A nanobody against a T5p118-like protein, mutant by mutant

The surface this nanobody covers is a patchwork of short strands, loops and neighbouring helices, with polar side chains set among aromatic and aliphatic ones. It belongs to a Xenorhabdus bovienii protein that resembles T5p118 of bacteriophage T5, and the sequence may represent just one domain.

Target: MITQGKLKNLLSYNPDSGEFYWNESKNNQLKAGDKAGWINGEGYINIEIEGMCYKSHRLAWLYMYGYTPKIIDHINRIRNDNRIINLRECDFSENARNRKIQINNKSGRVLNS

Starting nanobody: QVQLVESGGGLAKPGGSLRLSCVATGTTYEINTMGWYRQAPGKDRELVAEIFINGFARYADSVKGRFTISRDDAKNAVYLQMSDLKSEDTAVYYCNIIIVKRRGGSPSVDTYWGQGTRVTVSS

Structure prediction before any mutation:
């Protein structure tokens, strides 16, 4: 996993827009200040950093808070809306509750996640 | 409580210079992003420049090479050095800061704007 320090050296994140920008030019097609990332087939934004592919919402959390939760949800369920206010950390108690609800969801109950 | 105090606007001739200043008071939180936006009559507000906490700065294409943004975190201040001014730079300039807080695992984004300072470039 990339460190917060290395992430901040390579990219800049605007928490109000939810977007990352490259700090330095990478090649003729990717210039400093260009928006980083692309939408993958699942609707998430991916950013490739030094040969490794990361999800932008997980990088946003690392950038802002210095750690990476096990689960990060999009509150409005729009997977490419990576404003920090739209991201939610799921803890152990909520994850256990969500797992119980998901088992019951096949019987027509509400899935909370 | 958070207040943004802008200064440095005014009248300039084409080719001239102005330096805008904006100081944030009333917060002990680290300021994530600071920037300058402008709005000319009959146009939408547009980004002029922004500077991130890591020191990286972005500029609108129309001002690259003429304007320089900087920040002084000890003073909670952001500056815009405007050089080689053109009539197209005439606008109200707004200071912007973004503060991100985390309360009980839920982030909040607090965005603050200055009142604006007028820049007029005319011959």
């Amino acid at each position: 996993m990339i460190t917060q320090g290395k992430l901040k050296n390579l990219l800049s994140y605007n928490p109000d827009s939810g977007e990352f920008y490259w700090n330095e030019s990478k090649n003729n097609q990717l210039k400093a200040g260009d928006k980083a990332g692309w939408i993958n087939g699942e609707g998430y934004i991916n950013i490739e950093i030094e040969g490794m592919c990361y999800k932008s919402h997980r990088l946003a959390w690392l950038y802002m808070y210095g750690y990476t939760p096990k689960i990060i949800d999009h509150i409005n369920r729009i997977r490419n809306d990576n404003r920090i206010i739209n991201l939610r950390e799921c803890d152990f108690s909520e994850n256990a509750r969500n797992r119980k609800i998901q088992i019951n969801n096949k019987s027509g109950r509400v899935l909370n996640s | 409580q958070v207040q943004l105090v802008e200064s440095g606007g005014g009248l300039a001739k084409p080719g001239g210079s102005l330096r805008l200043s904006c100081v944030a008071t009333g917060t002990t939180y680290e300021i994530n992003t600071m920037g300058w936006y402008r709005q000319a009559p009959g146009k939408d507000r547009e980004l002029v420049a922004e500077i991130f906490i890591n020191g990286f700065a972005r500029y609108a294409d129309s001002v690259k090479g003429r304007f320089t943004i900087s920040r002084d975190d000890a003073k909670n201040a952001v500056y815009l050095q405007m050089s080689d001014l053109k009539s197209e730079d005439t606008a109200v300039y707004y200071c912007n800061i973004i503060i991100v807080k985390r309360r009980g695992g839920s982030p909040s984004v607090d965005t603050y704007w200055g009142q604006g300072t007028r820049v007029t470039v005319s011959s």

Residues are numbered sequentially along each chain, with no antibody scheme. At the start, the nanobody's CDR2 loop covers the target's strand residues S12 to N14 and Y21, CDR1 meets P15, and CDR3 reaches D16 and the helical W61, M64, Y65 and I84.

Every structure here, and every verdict on whether binding improves, declines or holds steady, comes from computation and not from measurement. All mutations are in the nanobody. Each mutant is built on and compared with the best so far, the working design, and replaces it only by coming out ahead.

What does N32G do in CDR1?

Result: It comes out far behind in the prediction. Asparagine rests against the target's P15, whereas the glycine mutant cannot be placed reliably. Losing the side chain may both remove that contact and loosen the loop.

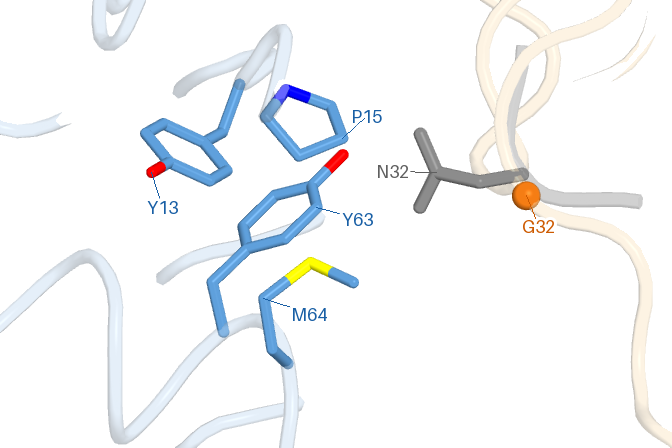
N32G with target Y13, P15, Y63 and M64; in close-ups the old side chain is gray, the new one orange and the target's residues blue. Each close-up shows one of several predicted models, with close polar atoms joined by dashes; only those that persist from model to model count as bonds in the text.

How does N32E fare at the same position?

Result: The modelled interaction is about as strong as before. Glutamate leaves the target's P15 and only grazes Y63, and the nanobody shifts. Its F56 gains contact with target W22, while its N54 loses a hydrogen bond to the L11 backbone and its R102 lets go of Y65 and Y67. These changes may roughly cancel, and N32 stays.

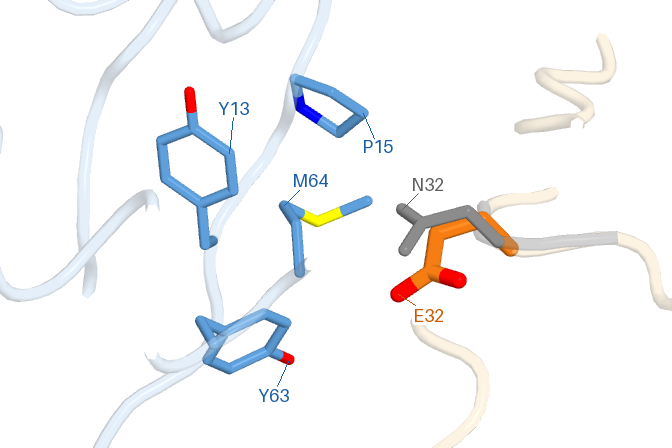
N32E with target Y13, P15, Y63 and M64.

What follows from R58I in CDR2?

Result: The mutation is predicted to destabilize the complex. Arginine lies against the target's Y21 and hydrogen bonds to the G33 backbone. The mutant has no dependable pose, but isoleucine is shorter and cannot donate that bond, which may account for the loss.

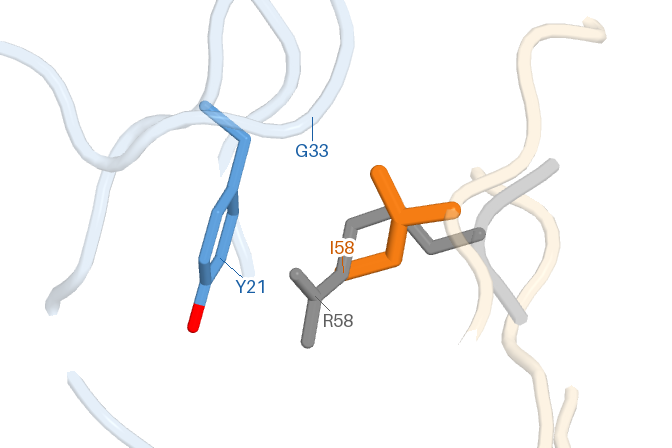
R58I with target Y21 and G33.

And N32R, in CDR1?

Result: The modelled interaction gets much weaker. Where asparagine met the target's P15, arginine yields no trustworthy arrangement. With glutamate tolerated and glycine not, the position seems to need a side chain, though perhaps not one this long or positively charged.

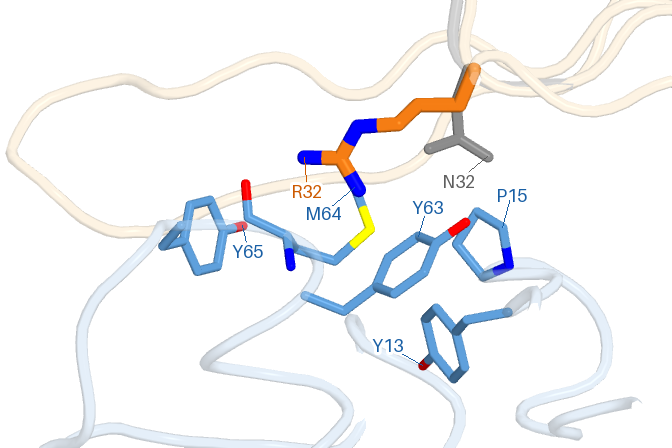
N32R laid onto the earlier design's pose, with target P15, Y63, M64 and Y65.

What happens with F56Y in CDR2?

Result: This mutant comes out far ahead in the prediction and becomes the working design. Phenylalanine touched the target's S12, N23, A32 and G33. Tyrosine keeps only N23, the pose shifts, and the nanobody's R58 gains a hydrogen bond to target Y21. The added hydroxyl shows no bond of its own, so the benefit may come from reseating the loop.

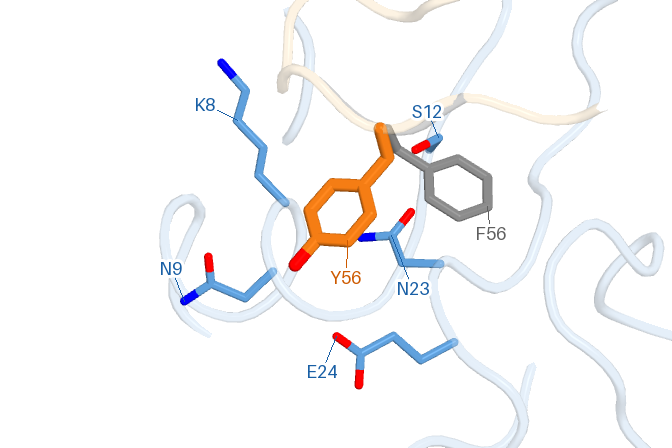
F56Y, with the old binder laid onto the new pose, near target K8, S12, N23 and E24.

How does the complex respond to S106E in CDR3?

Result: Predicted binding is essentially unchanged, and serine stays. Neither side chain makes lasting contact with the target, so the new charge probably sits in solvent.

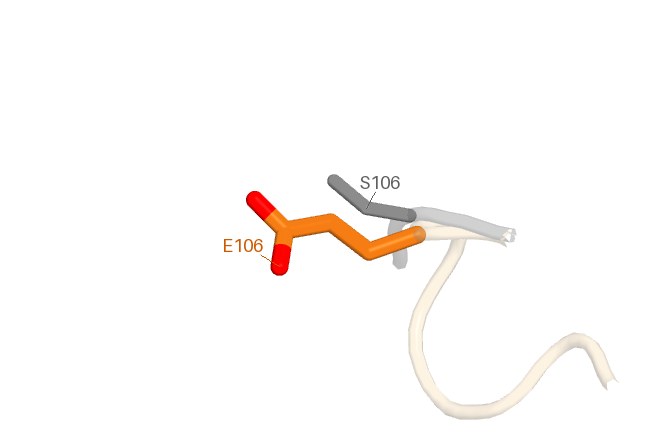
S106E, with no target residue close enough to be drawn.

What about V109K, further along CDR3?

Result: It is predicted to destabilize the complex severely. Valine sits against the target's D16 and I85, and the lysine mutant finds no convincing pose. A nearby aspartate does not guarantee a salt bridge, and a long, charged chain may fit poorly where a compact one meets isoleucine.

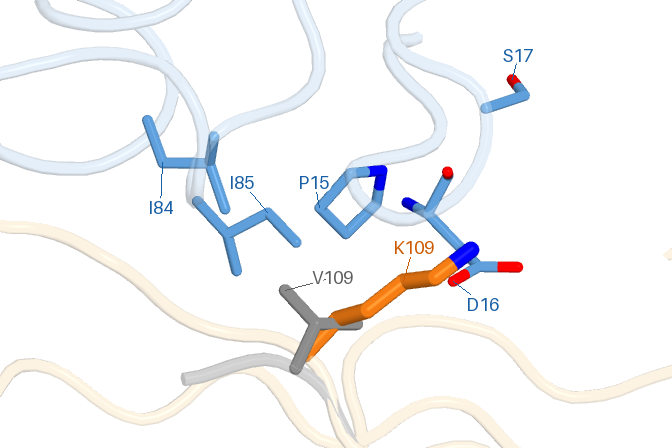
V109K laid onto the earlier design's pose, with target P15, D16, I84 and I85.

Where does I98F, in CDR3, lead?

Result: The modelled interaction gets weaker. Both isoleucine and phenylalanine lean on the target's D16, so the contacts do not explain the difference. The ring adds bulk without finding a new partner.

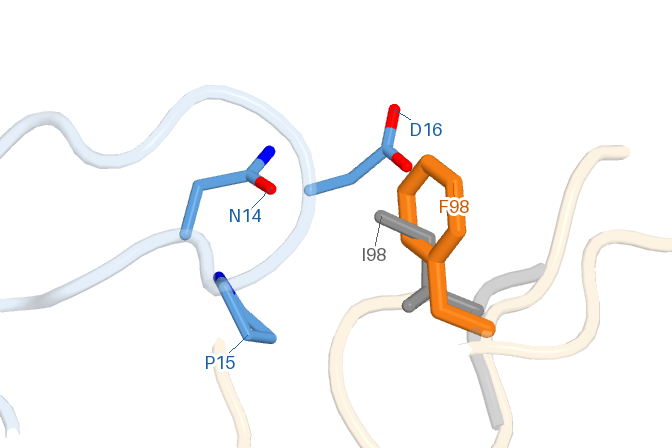
I98F with target N14, P15 and D16.

What is the effect of R102G in CDR3?

Result: It is predicted to stabilize the complex and joins F56Y in the working design. The arginine lay against the target's Y65, which glycine merely brushes. The nanobody's neighbouring R103 takes over that contact, while its P107 loses its hold on target I84. A rearranged loop may explain the gain.

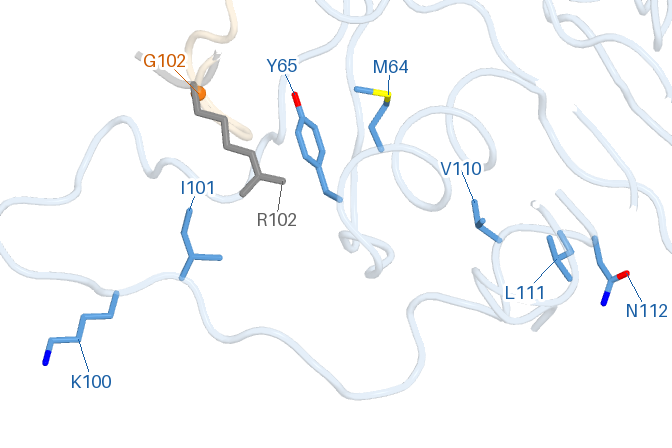
R102G with target residues including M64 and Y65.

How does N54Y play out in CDR2?

Result: The mutant falls far behind in the prediction and cannot be positioned with confidence. Asparagine hydrogen bonds to the target's K8 and L11 backbone and to S12 and Y63. A bulky tyrosine probably cannot reproduce the geometry of that small amide.

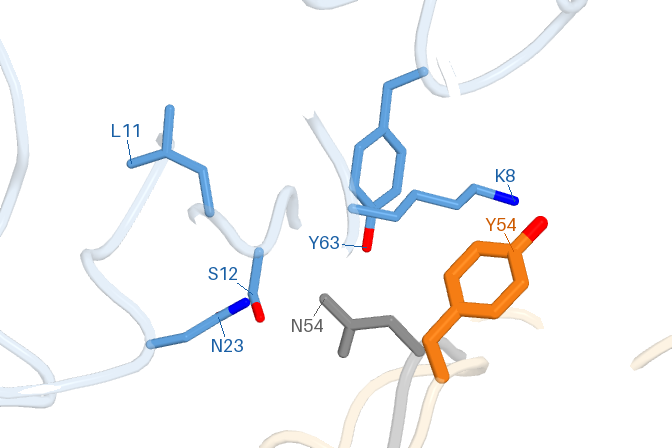
N54Y laid onto the earlier design's pose, with target K8, L11, S12 and Y63.

What if N54E in CDR2 is combined with G102M, R103V and G104W in CDR3?

Result: The modelled interaction gets far weaker, and the nanobody binds in a different pose. Its E54 abandons the asparagine's partners for target T3 and the G5 backbone. Its M102 only skims target Y67 and E89, V103 loses the arginine's grip on Y65, and W104 lacks even the glycine's light contacts. No single mutation can be blamed, though the lost polar network is a plausible contributor.

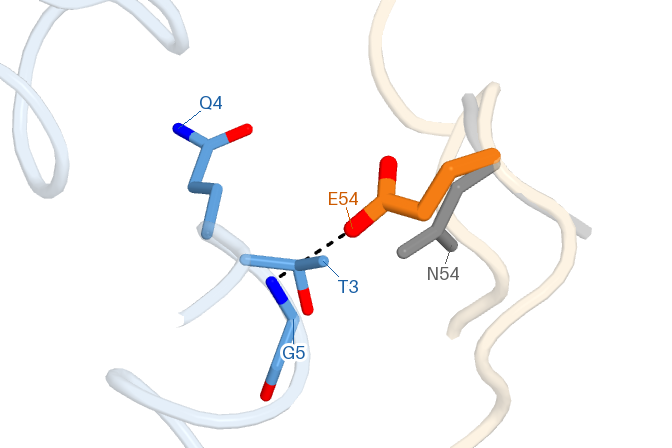
N54E, with the old binder laid onto the new pose, near target T3, Q4 and G5.

How does F52L in CDR2 do alongside V100I, R103Q and T111R in CDR3?

Result: The set is predicted to destabilize the complex greatly, again in a different pose. Position 52 moves from the target's S12, Y13, N14 and Y21 to M64 and Y65, and position 100 from P15 and M64 to G66 and Y67. The nanobody's Q103 loses target Y65. Its R111, replacing a threonine that grazed D16, forms a salt bridge with target E89 and touches F92, which apparently cannot make up for the original fit.

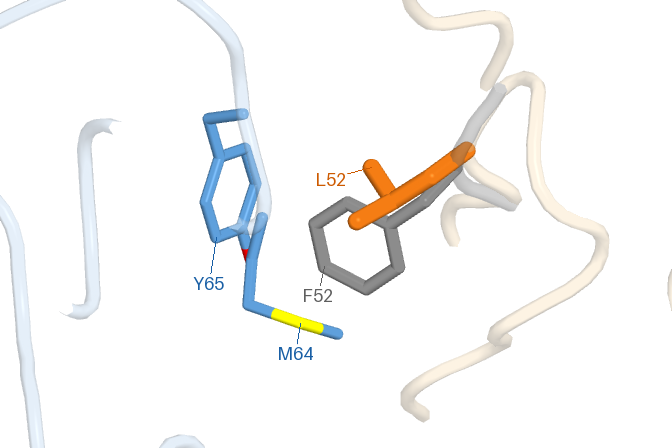
F52L, with the old binder laid onto the new pose, near target M64 and Y65.

What comes of T33L in CDR1, Y56F in CDR2, and P107V and V109I in CDR3?

Result: Together they come out far behind in the prediction. The nanobody's L33 presses on target N14, which threonine only brushed, and its E50 loses a hydrogen bond to that same residue. Its F56 regains target S12 and G33, while V107 and I109 both settle against I84 and I85. In CDR3, G102 and R103 add hydrogen bonds to target Y65 and Y67. The added contacts do not explain the outcome; crowding at N14 or the loss of tyrosine 56 might.

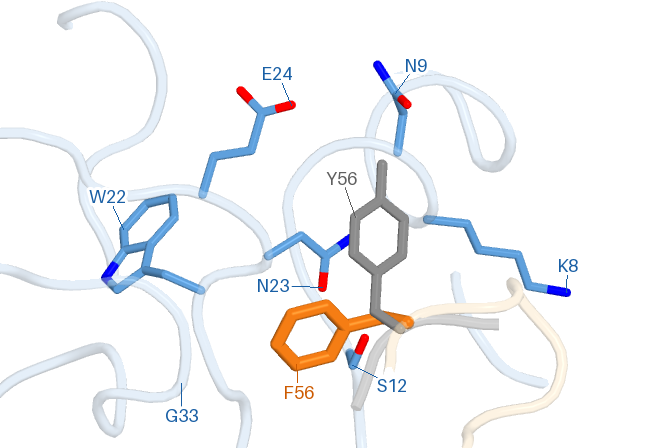
Y56F with target S12, N23 and G33 among the residues drawn.

What do F52W, I53Y and R58S in CDR2 do with R103Q in CDR3?

Result: The modelled interaction weakens sharply, leaving no reliable pose. Previously the nanobody's F52 covered the target's strands, I53 met Y63, R58 bonded to Y21 and R103 held Y65. Enlarging adjacent side chains while removing both arginines may disrupt too much, but the effects cannot be separated.

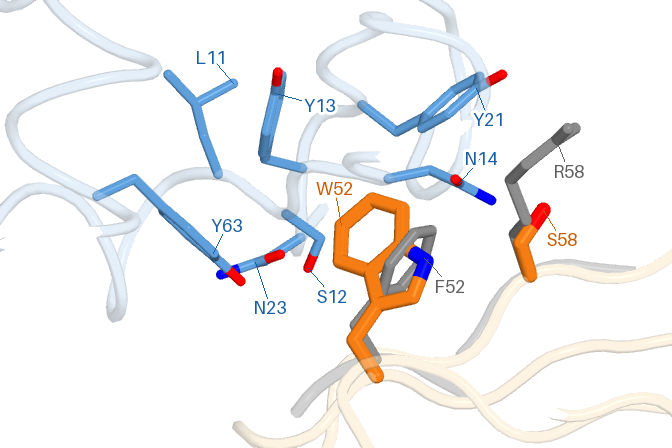
F52W and R58S laid onto the earlier design's pose, with target S12, Y13, N14 and Y21.

How about N54L and Y56Q in CDR2, with G102R and G105Y in CDR3?

Result: This combination is predicted to destabilize the complex heavily, and its placement is uncertain. Leucine cannot make asparagine's hydrogen bonds, and glutamine removes the ring that met the target's N23. The two glycines had little or no target contact, so CDR2 is the likelier cause, though that is unproven.

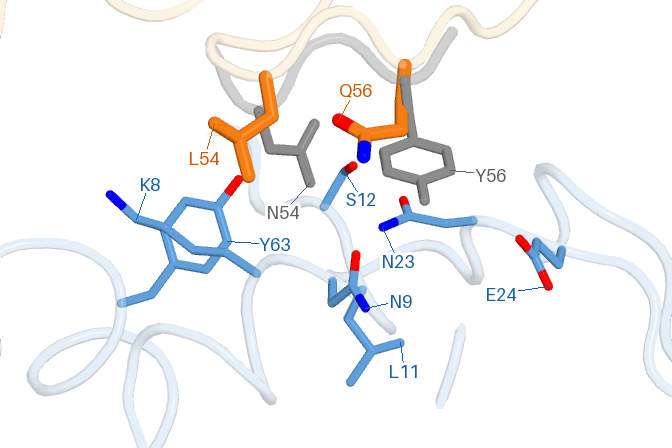
N54L and Y56Q with target K8, L11, S12, N23 and Y63.

What does T33L in CDR1 do by itself?

Result: It lands far behind in the prediction, without a credible pose. Threonine lightly touches the target's Y13, N14 and P15, and there may be no room for leucine. This mutation alone could account for the earlier loss in the mutant that included it.

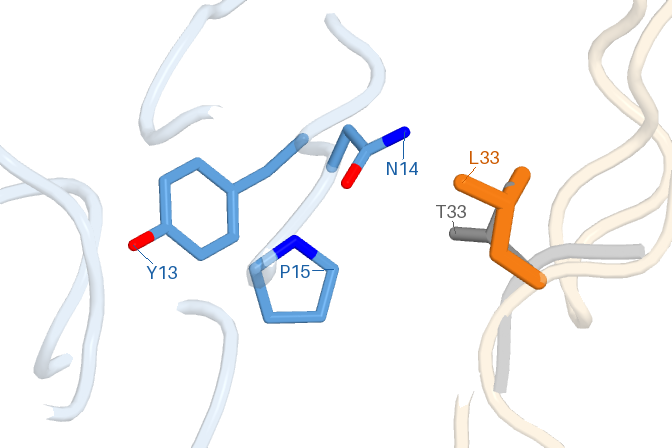
T33L laid onto the earlier design's pose, with target Y13, N14 and P15.

What happens when N32G in CDR1 and Y56F in CDR2 accompany G102R and G105R in CDR3?

Result: The modelled interaction gets much weaker, and no pose is well supported. The mutant gives up the asparagine at target P15 and the tyrosine at N23. Each did far better than its replacement in earlier single comparisons, so little can be inferred about the arginines, which replace glycines that hardly engaged the target.

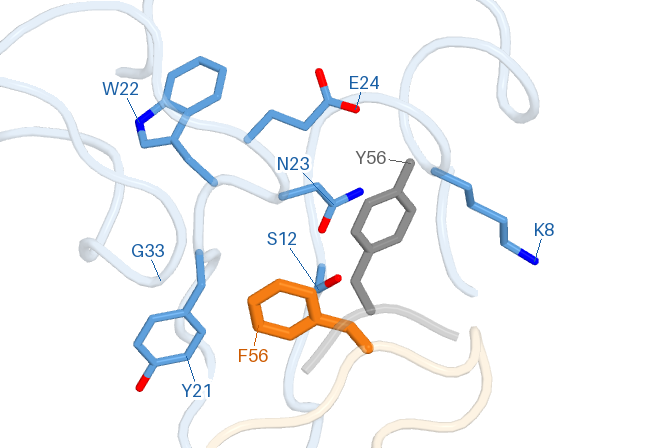
Y56F with target S12, Y21, N23 and G33.

How do G102R, G105N, P107V and S108T fare together in CDR3?

Result: They come out ahead in the prediction and are all kept. Where glycine brushed the target's Y65, R102 lies against W61 and Y65 and hydrogen bonds to Y67. The nanobody's V107 sits more firmly on target I84 than proline did, and its V100 reaches I84 too. Its N105 and T108 make no lasting contact, R103 stops resting on target Y65, and V109 leaves I85. No mutation can take sole credit, but since removing arginine 102 helped earlier, its value probably depends on the surrounding loop.

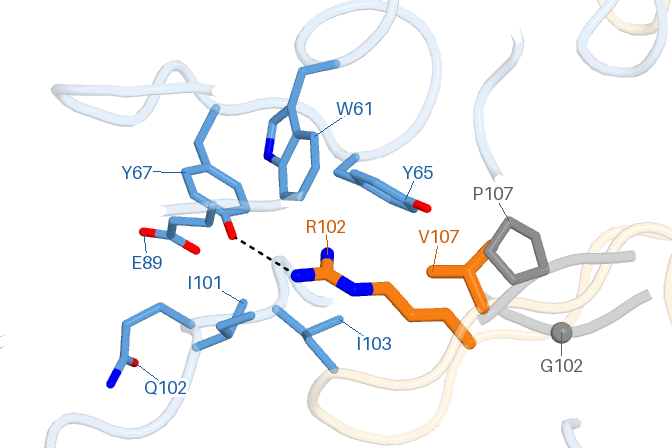
G102R and P107V with target W61, Y65, Y67 and E89.

That mutant is the best overall. It carries F56Y, G105N, P107V and S108T relative to the start, with R102 restored. It comes out far ahead of the starting nanobody in the prediction, and its interface is modelled with confidence.

Final nanobody: QVQLVESGGGLAKPGGSLRLSCVATGTTYEINTMGWYRQAPGKDRELVAEIFINGYARYADSVKGRFTISRDDAKNAVYLQMSDLKSEDTAVYYCNIIIVKRRGNSVTVDTYWGQGTRVTVSS

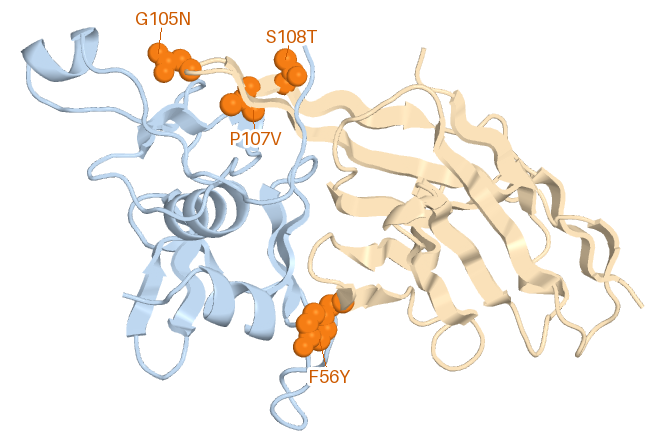
The whole final complex, with the target pale blue, the binder pale orange and side chains that differ from the start as orange spheres.

So what does this target want? The predictions favor a CDR2 that mixes rings with well-placed polar groups. The clearest preferences are asparagine at 54, bonding to the target's K8, L11, S12 and Y63, tyrosine at 56 beside N23, and arginine at 58 against Y21 and G33. The nanobody's F52 covers the target's strands, I53 meets Y63 and E50 bonds to N14, though none of these was tested alone.

In CDR1, the predictions favor a medium-sized polar residue at 32 and the small threonine at 33. In CDR3, they favor aliphatic side chains at 98, 100, 107 and 109, against the target's P15, D16, M64 and I84, with an arginine at 102 or 103 reaching Y65. Position 106 tolerates a negative charge.

They argue against glycine or arginine at 32, leucine at 33, isoleucine at 58, an aromatic ring at 54 or 98, and lysine at 109. Keeping the CDR2 network intact while adjusting CDR3 looks more promising than chasing new contacts in a different pose.